# A Three-Helix Minibinder on a Plant CTLH-like Domain: A Case Study in Recognition

The target is the ARMC9 CTLH-like domain-containing protein from Mesangiospermae, the core flowering plants; the chain shown may be one domain of it. The binder is a minibinder of 86 residues.

Target sequence: MVLITTFSKLEVSILRYYIVQAVQFGRKDKLTEFFGIYGNDLLQSGQDWTPWFAIPYLKNPSLDPQFRVYFSREWFDALHLSFRNFLSEIFNGTHILQQKLCLMF

Starting binder sequence: VEEEFEEFAKNFPNYLKNKLFNNDGGDDDDEEEELLVLVQRISTFIRAFSDVLSMPPGDESFFDKLDEVLRGILAAKRAFKKLAKQ

A model of the two together, with the target as the first chain:
């Protein structure tokens, strides 16, 4: 029941994670490619992605009040937890898969 | 490890079908086929993102793998949309 909602939230977080990683490692080529491929889909989603399109033009998004949370350890830890929760929801009640989840984390 | 993944793939479609749709079980082969595609797409995504999370961020393959994750998300999203039309 919650799985579709959980996947949608994870999708948004991973897309944001991609942008953040590209900024942190100076990969403007990846930023340009990302918005070229996904830009129209992002604008048609139920989320407001408009501020994210400005990121390639910001000198330091990690200091911008709108974006600095996404560069924090706390946000990254929440992403890891969200992924773990998604896996737990998928594999709940499956003994073998629960063993695999433990090995992965 | 590979036998464990095969057992996972055998059981996962029914488990995911029940989780996603609360299914009455009365539909035909087309719905089951699309559910199997969804299961495959989600499994591929899970593997790809788990690999990324295990990599050092400075690894030269990091963005190649992360690109793979994004392609997997899009594929899974398309499979979700096909099932939602029903």
């Amino acid at each position: 029941m919650v799985l579709i909602t959980t996947f949608s939230k994870l999708e948004v977080s991973i897309l944001r994670y991609y942008i953040v990683q590209a900024v942190q490692f100076g990969r403007k080529d990846k930023l340009t490619e990302f918005f070229g491929i996904y830009g129209n889909d992002l604008l048609q989603s139920g989320q407001d992605w408009t501020p994210w399109f400005a990121i390639p033009y910001l000198k330091n998004p990690s200091l911008d009040p709108q974006f600095r949370v996404y560069f924090s350890r706390e946000w990254f830890d929440a992403l890891h937890l969200s992924f773990r929760n998604f896996l737990s929801e998928i594999f709940n009640g499956t003994h073998i898969l629960q063993q695999k989840l433990c090995l992965m984390f | 490890v590979e036998e464990e993944f095969e057992e996972f793939a055998k059981n996962f479609p029914n488990y995911l079908k029940n989780k996603l749709f609360n299914n009455d079980g009365g539909d035909d082969d087309d719905e089951e086929e699309e559910l199997l595609v969804l299961v495959q797409r989600i499994s591929t995504f899970i593997r790809a993102f788990s690999d990324v999370l295990s990599m050092p961020p400075g690894d030269e393959s990091f963005f190649d793998k992360l690109d793979e994750v994004l392609r997997g998300i899009l594929a899974a999203k398309r499979a979700f949309k096909k099932l939602a039309k029903q």

The target offers a largely greasy, helical surface. Its Leu3, Ile4, Phe7, Leu10 and Ile14 lie along one stretch, Tyr17, Tyr18, Phe34 and Tyr38 along another, and Phe76, Phe83, Phe86, Leu87 and Ile90 along a third. Charged residues, notably Glu11, Lys30 and Glu33, interrupt the grease.

The starting binder meets this surface with three helices. On helix 1, Phe8, Phe12 and Tyr15 lie near target Ile90, Phe91 and Leu97, while Glu4 pairs with target Lys100. On helix 2, Phe45 sits among target Phe7, Leu10, Ile14, Phe83 and Phe86, with Ile42, Ile46, Phe49 and Leu53 alongside. Helix 3 brings Phe63, Leu66, Leu70 and Phe80 against the target, together with two charged residues: Asp67, facing target Lys30, and Lys77, facing target Glu11.

Both the structures and the effects of the substitutions are computed, read from a structure prediction model's own judgement of the interface; nothing here was measured.

Each design below is compared with the baseline, the best design so far.

1. The first design combines Pro57Val + Phe62His + Leu66Thr. In the baseline, Pro57, in a loop, rests on target Phe25; Phe62, on helix 3, lies against target Tyr17 and Gln21; and Leu66, one turn further on, covers target Tyr17 and Tyr18. Computed binding goes down, and the starting binder remains the baseline. Val57 leaves Phe25 and only grazes Tyr17, His62 trades its packing for a hydrogen bond to Tyr17, and Thr66 still touches both tyrosines. The pose also shifts. A likely reason is that the three new side chains together offer less hydrophobic surface to this aromatic patch, though their separate shares are unknown.

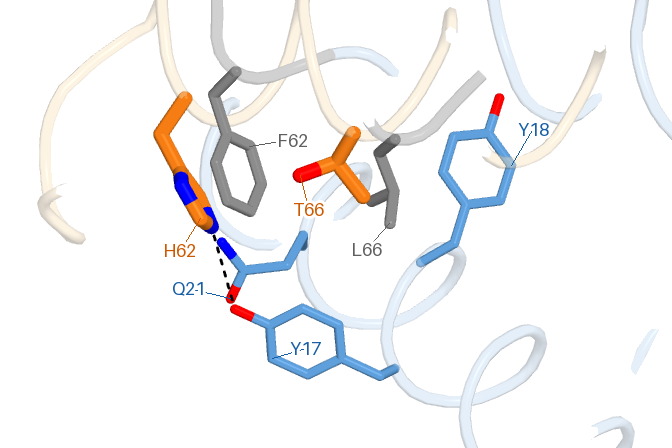
Close-up of Leu66Thr and Phe62His near target Tyr17, Tyr18 and Gln21, with old side chains gray, new ones orange and target residues blue. Only one of the repeated predictions is pictured each time, with dashes for its possible hydrogen bonds; some don't hold up in repeat predictions, and the text doesn't count them.

2. The next design carries Phe12Leu + Leu20Val, both on helix 1. Phe12 lies against target Ile90 and Phe91, whereas Leu20 has no lasting contact with the target. Predicted binding is essentially unchanged, and the baseline stays in place. Leu12 only brushes Ile90, and binder Tyr15 loses its contacts with that residue too, while Val20 picks up target Met1. The small new contact may offset part of what is lost, but the contacts do not settle the matter.

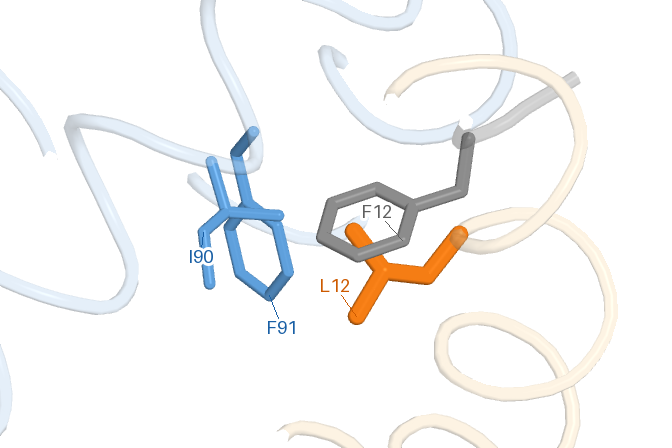
Close-up of Phe12Leu beside target Ile90 and Phe91.

3. Helix 1 changes again with Tyr15Val + Lys19Asn. Tyr15 packs on target Ile90 and Phe91 and hydrogen-bonds to the backbone of target Ile90 and Asn92; Lys19 has only light contact with target Glu89 and Asn92. The modelled interface neither improves nor deteriorates appreciably, so the baseline is kept. Val15 retains packing on Phe91 but can form no side-chain hydrogen bond, and Asn19 grazes Phe91 and Thr94. The tyrosine's polar contacts therefore seem to count for little here, unless Lys19Asn masks a loss.

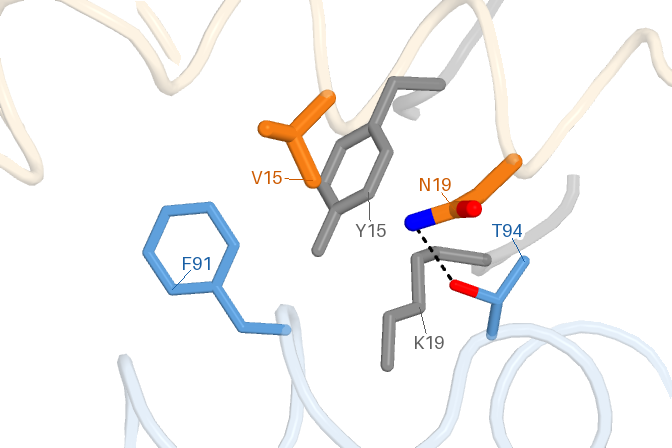
Close-up of Tyr15Val and Lys19Asn near target Phe91 and Thr94, with the old binder laid onto the new pose.

4. This design joins Ile46Tyr + Gly58Arg. Ile46, on helix 2, sits against target Phe86 and Leu87; Gly58, in the loop before helix 3, merely brushes target Phe25. The design is predicted to impair binding and is set aside. Tyr46 packs on Phe83 and Leu87 instead, and Arg58 adds nothing lasting. The pose moves: Tyr15 loses its contacts with Ile90 and Phe91, while Leu70, Lys77 and Lys81 gain packing on Ile14, Phe7 and Ile4 respectively. The bulkier ring at position 46 may be what displaces the binder, but Gly58Arg cannot be excluded.

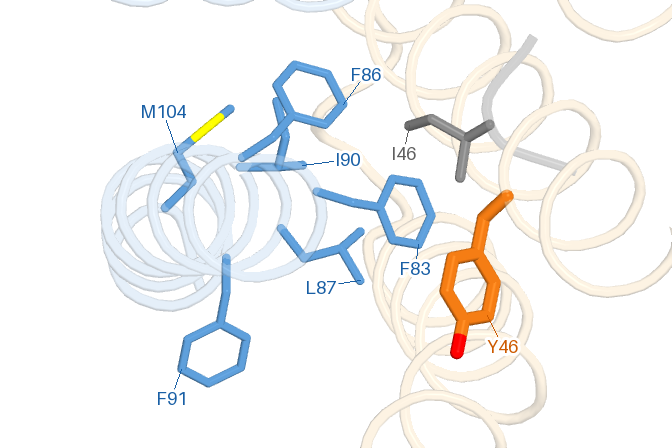
Close-up of Ile46Tyr among target Phe83, Phe86, Leu87, Ile90, Phe91 and Met104.

5. Position 46 is revisited in Phe5Pro + Ile46Trp. Phe5, near the start of helix 1, rests on target Lys100, and Ile46 again covers Phe86 and Leu87. There is a predicted loss, and the baseline does not change. Pro5 has no lasting target contact. Trp46 reaches Phe83, Leu87 and Phe105, yet the pose shifts and Phe45 no longer packs on Phe86. As with tyrosine, a large aromatic side chain here may disturb its surroundings, although Phe5Pro could also contribute.

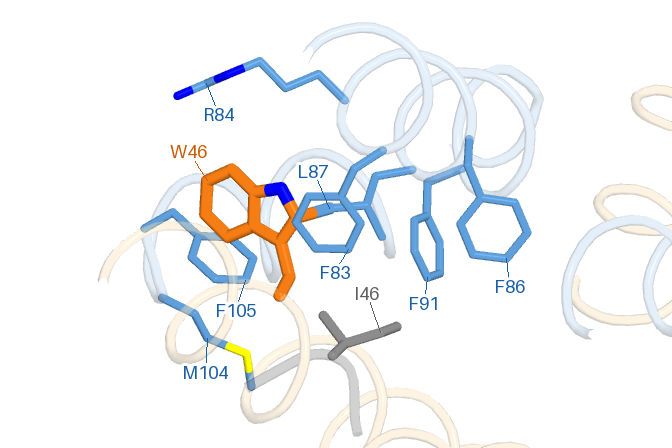
Close-up of Ile46Trp among target Phe83, Arg84, Phe86, Leu87, Phe91, Met104 and Phe105.

6. Two helix 3 positions change in Leu66Phe + Ala76Ile. Leu66 lies on target Tyr17 and Tyr18, and Ala76 makes a small contact with target Phe7. The design is predicted to improve binding and becomes the new baseline. Phe66 keeps both tyrosines and adds Ile14, while Ile76 stays on Phe7. Elsewhere, Pro57 gains packing on Gln21, the backbone of Leu70 hydrogen-bonds to Tyr38, and Phe62 withdraws from Tyr17. Both substitutions enlarge a hydrophobic side chain facing hydrophobic residues, which probably helps; which matters more is not resolved.

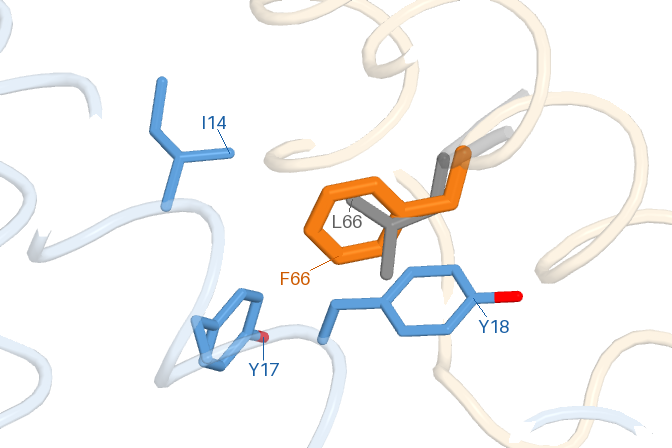
Close-up of Leu66Phe against target Ile14, Tyr17 and Tyr18.

7. To that baseline this design adds Phe8Ile + Asp51Arg. Phe8, on helix 1, packs on target Phe91 and Leu97; Asp51, near the end of helix 2, has no lasting target contact. Computed binding goes up, and both substitutions are carried forward. Ile8 keeps Phe91 and exchanges Leu97 for Lys100, while Arg51 still touches nothing on the target. Nearby, Phe5 gains packing on Leu87 and Ile46 loses Phe86. These modest exchanges do not clearly explain the gain.

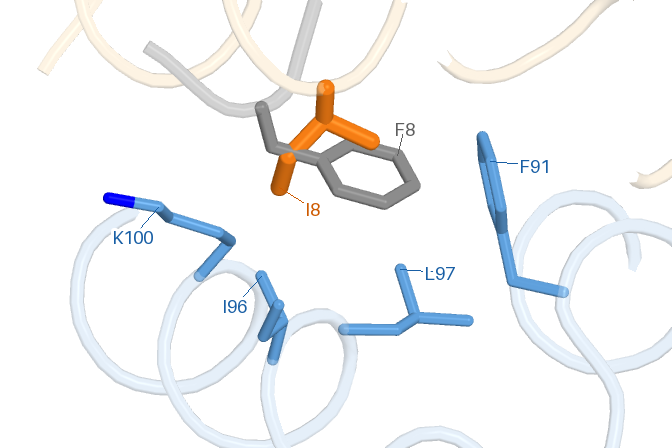
Close-up of Phe8Ile near target Phe91, Ile96, Leu97 and Lys100.

8. Here Lys19Asn returns, now with Lys77Arg. Lys19 only grazes target Asn92; Lys77, on helix 3, packs on target Glu11 and forms a salt bridge with it. Predicted binding is reduced, and the baseline holds. Asn19 lightly touches Thr94. Arg77 forms salt bridges with both Glu11 and Asp41 but no longer packs on Glu11. An added salt bridge would suggest a gain, so the contacts do not account for this result.

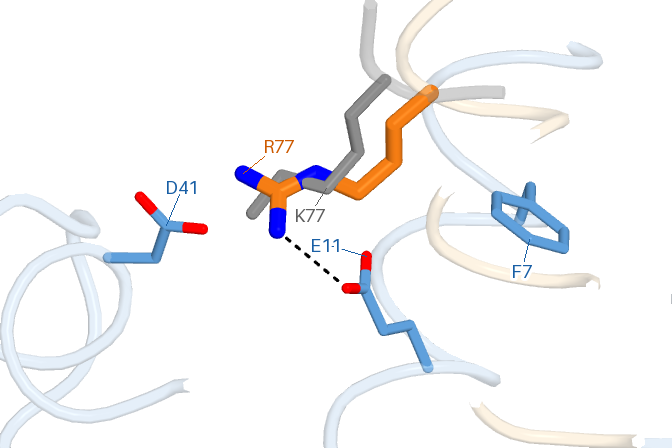
Close-up of Lys77Arg near target Phe7, Glu11 and Asp41.

9. Lys77Arg is next paired with Leu16Ile. Leu16, on helix 1, barely meets target Leu3, and Lys77 holds Glu11 as before. The modelled interface deteriorates, and the design is not adopted. Ile16 loses its faint contact, whereas Arg77 preserves both the packing and the salt bridge with Glu11. Since charge and contacts at position 77 are maintained, the listed interactions again leave the loss unexplained.

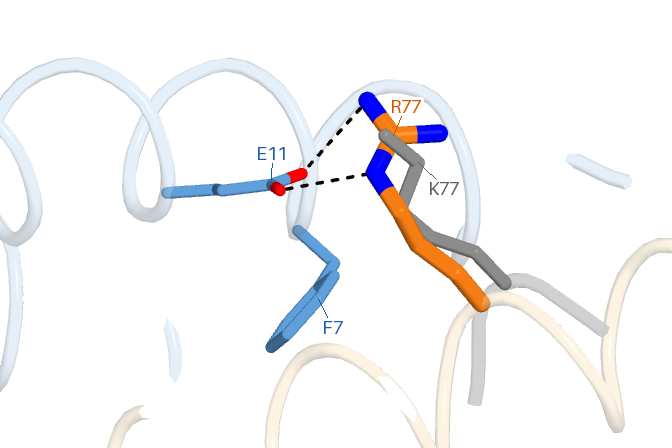
Close-up of Lys77Arg near target Phe7 and Glu11.

10. Two interface residues of helix 3 change in Asp67Gln + Ile76His. Asp67 hydrogen-bonds to target Tyr18 and forms a salt bridge with target Lys30, despite lying close to the like-charged Glu33; Ile76 packs on target Phe7. The result is a predicted loss, leaving the baseline untouched. Gln67 turns to Glu33, with a hydrogen bond and packing, and His76 has no lasting contact. The pose shifts, and Phe45 loses Phe86 although Lys19 and Leu20 gain contacts. Neutral glutamine cannot replace the salt bridge to Lys30, a plausible part of the loss alongside the missing contact with Phe7.

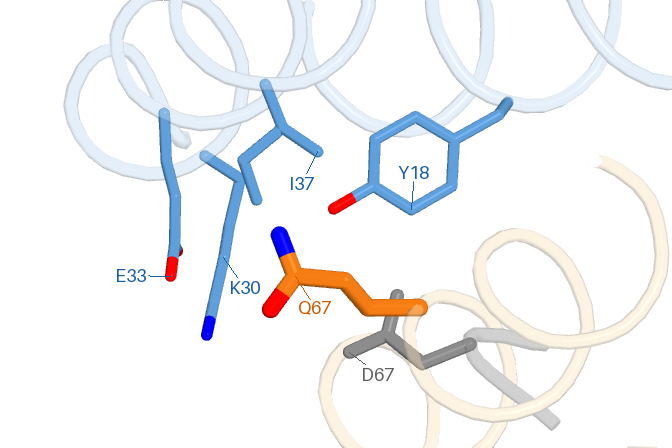
Close-up of Asp67Gln near target Tyr18, Lys30, Glu33 and Ile37.

11. Still on helix 3, this design makes Asp64Ile + Leu74Thr. Asp64 barely meets target Lys30, and Leu74 packs on target Tyr38. Predicted binding is about the same, so neither substitution is kept. Ile64 has no lasting contact and Thr74 only skims Tyr38. The backbone hydrogen bond from Leu70 to Tyr38 disappears, while Glu60 gains a salt bridge with Arg27. That new charge pairing may compensate for the thinner packing.

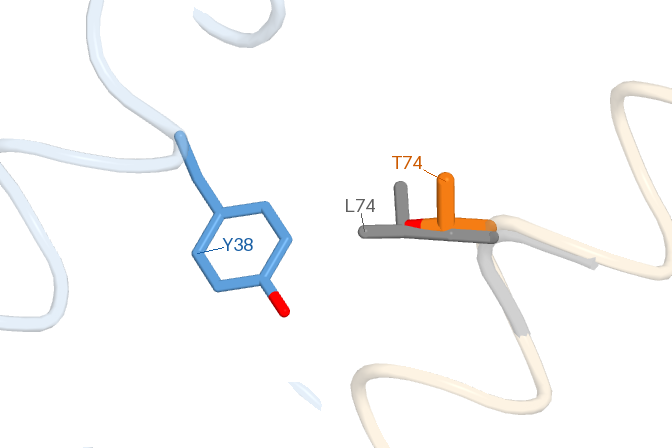
Close-up of Leu74Thr beside target Tyr38.

12. Three aromatic residues change together in Phe5Glu + Phe12Ala + Phe62Tyr. Phe5 now packs on target Leu87 and Met104, Phe12 on Ile90 and Phe91, and Phe62, on helix 3, on Gln21. The modelled interface improves, and this design becomes the baseline. Glu5 and Ala12 have no lasting target contact. Tyr62 keeps its packing on Gln21 and adds a hydrogen bond to it. The pose shifts, Phe45 regains Phe83, and Pro57 leaves Gln21. The polar group added at position 62 may help, but the three effects cannot be separated.

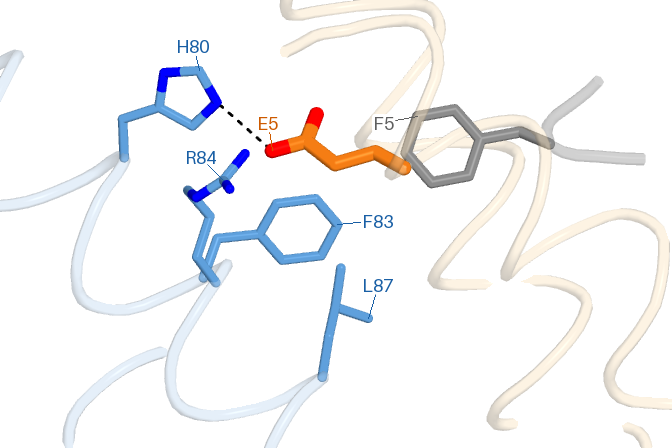
Close-up of Phe5Glu near target His80, Phe83, Arg84 and Leu87, with the old binder laid onto the new pose.

13. The next set is Val1Leu + Leu38Phe + Lys77Asp. Val1, in the leading loop, and Leu38, on helix 2, have no lasting target contact; Lys77 again packs on and pairs with Glu11. The design is predicted to impair binding, and the baseline survives. Leu1 grazes Lys100 and Phe38 touches nothing on the target, but Asp77 puts a negative charge close to negative Glu11. The pose shifts as well. Replacing attraction with repulsion is the likeliest reason, with some doubt because three residues changed.

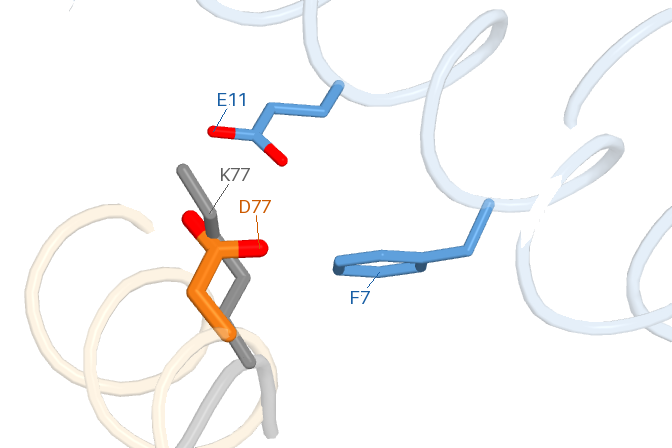
Close-up of Lys77Asp near target Phe7 and Glu11.

14. Lys77Arg appears once more, beside Ser50Leu. Ser50, on helix 2, just touches target Phe83, and Lys77 both packs on and pairs with Glu11. Computed binding goes down, and the baseline is retained. Leu50 now packs on Phe83, and Arg77 bridges to Glu11 and Asp41 without packing on Glu11. The pose shifts, with Tyr15 gaining Phe91 and Lys19 gaining Glu89. The extra contacts give no evident reason for the decline.

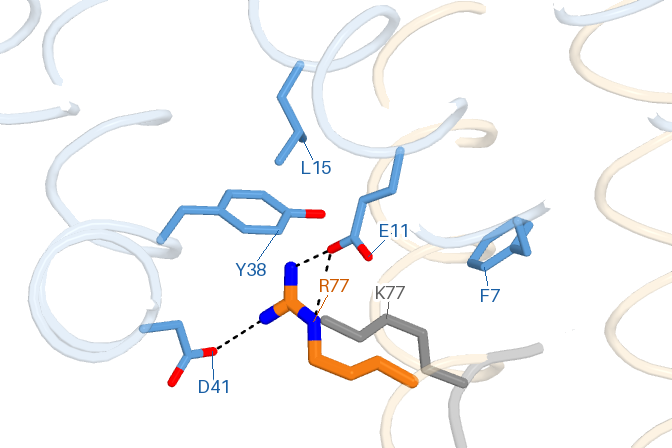
Close-up of Lys77Arg near target Phe7, Glu11, Leu15, Tyr38 and Asp41.

15. Leu16Ile and Lys77Arg recur here with a third change, giving Leu16Ile + Phe45Leu + Lys77Arg. Leu16 has no lasting target contact, Lys77 holds Glu11, and Phe45 packs on Phe7, Leu10, Ile14, Phe83 and Phe86. There is a large predicted loss, and the baseline stands. Leu45 keeps only Phe7; Ile16 remains without contact, and Arg77 pairs with Glu11 while packing on Asp41. The pose shifts. Leu16Ile + Lys77Arg gave a lesser loss on an earlier baseline, so the smaller, non-aromatic side chain at position 45 probably accounts for much of the difference.

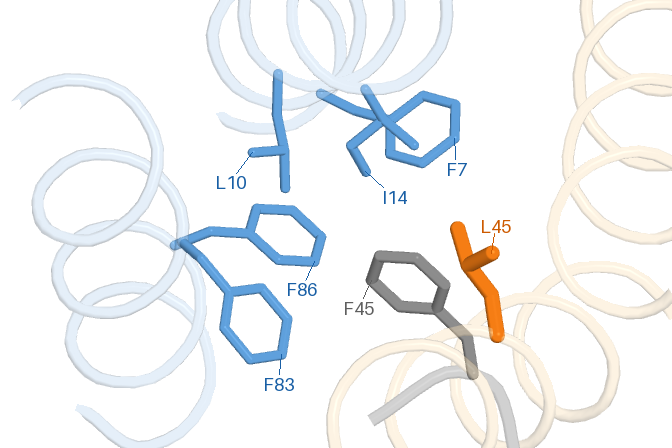
Close-up of Phe45Leu among target Phe7, Leu10, Ile14, Phe83 and Phe86.

16. This design combines Ala9Leu + Phe80Met. Ala9, on helix 1, has no lasting target contact, while Phe80, late in helix 3, packs on target Leu3, Ile4 and Phe7. Predicted binding is effectively unchanged, and the baseline is not replaced. Leu9 still makes no lasting contact; Met80 gives up Leu3 but keeps Ile4 and Phe7. The pose shifts and Phe45 loses Phe83. Methionine is also large and hydrophobic, which may explain why it is tolerated.

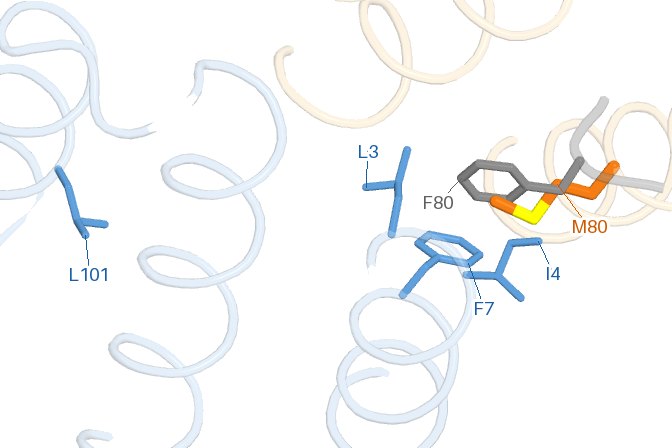
Close-up of Phe80Met near target Leu3, Ile4, Phe7 and Leu101.

17. The substitutions here are Lys19Arg + Asn23Ser, at the end of helix 1 and in the loop after it. Neither Lys19 nor Asn23 has a lasting target contact. The modelled interface is rated about equal to the baseline, which is not replaced. Arg19 and Ser23 also stay clear of the target, although Phe45 loses its packing on Phe83. With neither changed residue in contact, a small effect is unsurprising.

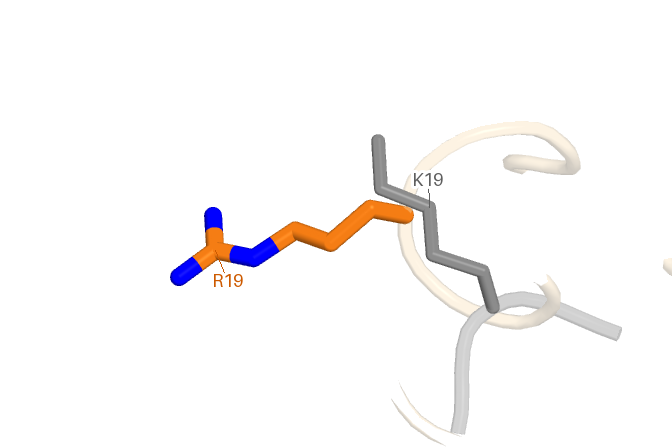
Close-up of Lys19Arg, with the old binder laid onto the new pose and no target residue close enough to be drawn.

The overall best is the twelfth design, which differs from the starting binder by Phe5Glu + Phe8Ile + Phe12Ala + Asp51Arg + Phe62Tyr + Leu66Phe + Ala76Ile. Its predicted binding is far better than that of the starting binder, and its interface is modelled with confidence.

Final binder sequence: VEEEEEEIAKNAPNYLKNKLFNNDGGDDDDEEEELLVLVQRISTFIRAFSRVLSMPPGDESYFDKFDEVLRGILAIKRAFKKLAKQ

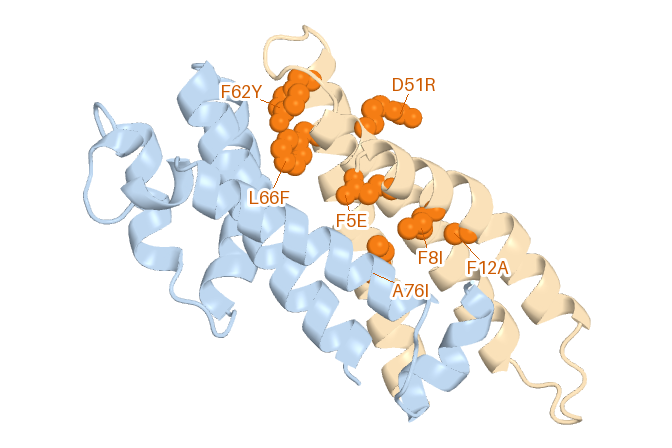
The whole final complex, with the target pale blue, the binder pale orange and the side chains that differ from the start shown as orange spheres.

What this target wants, according to the predictions, is a hydrophobic face built from helices 2 and 3. Position 45 favors phenylalanine, which fills the space among target Phe7, Leu10, Ile14, Phe83 and Phe86; the design with leucine there fares far worse, though other changes came with it. Position 46 favors isoleucine, since both designs with a larger aromatic residue lose predicted binding, each with a second change. Position 66 suits phenylalanine against Ile14, Tyr17 and Tyr18, and position 76 suits isoleucine against Phe7; these two arrived together, so their shares remain open. At position 80, methionine does about as well as phenylalanine.

Charge and polarity matter at particular points. Position 77 favors lysine facing Glu11: aspartate brings like charges together, and arginine appears only in losing designs, for reasons the contacts do not show. Position 67 favors aspartate, which pairs with Lys30 and bonds to Tyr18. Position 62 accepts tyrosine, which keeps an aromatic ring beside Gln21 and adds a hydrogen bond, whereas histidine belongs to a losing set.

Helix 1 appears more forgiving. Changes at positions 12, 15 and 19 can leave predicted binding unchanged, and the final design has no lasting target contacts from this helix. The predictions therefore favor protecting the hydrophobic core of helices 2 and 3 and its charge pairs, and avoiding small or polar replacements within that core, oversized rings at position 46, and negative charge facing Glu11.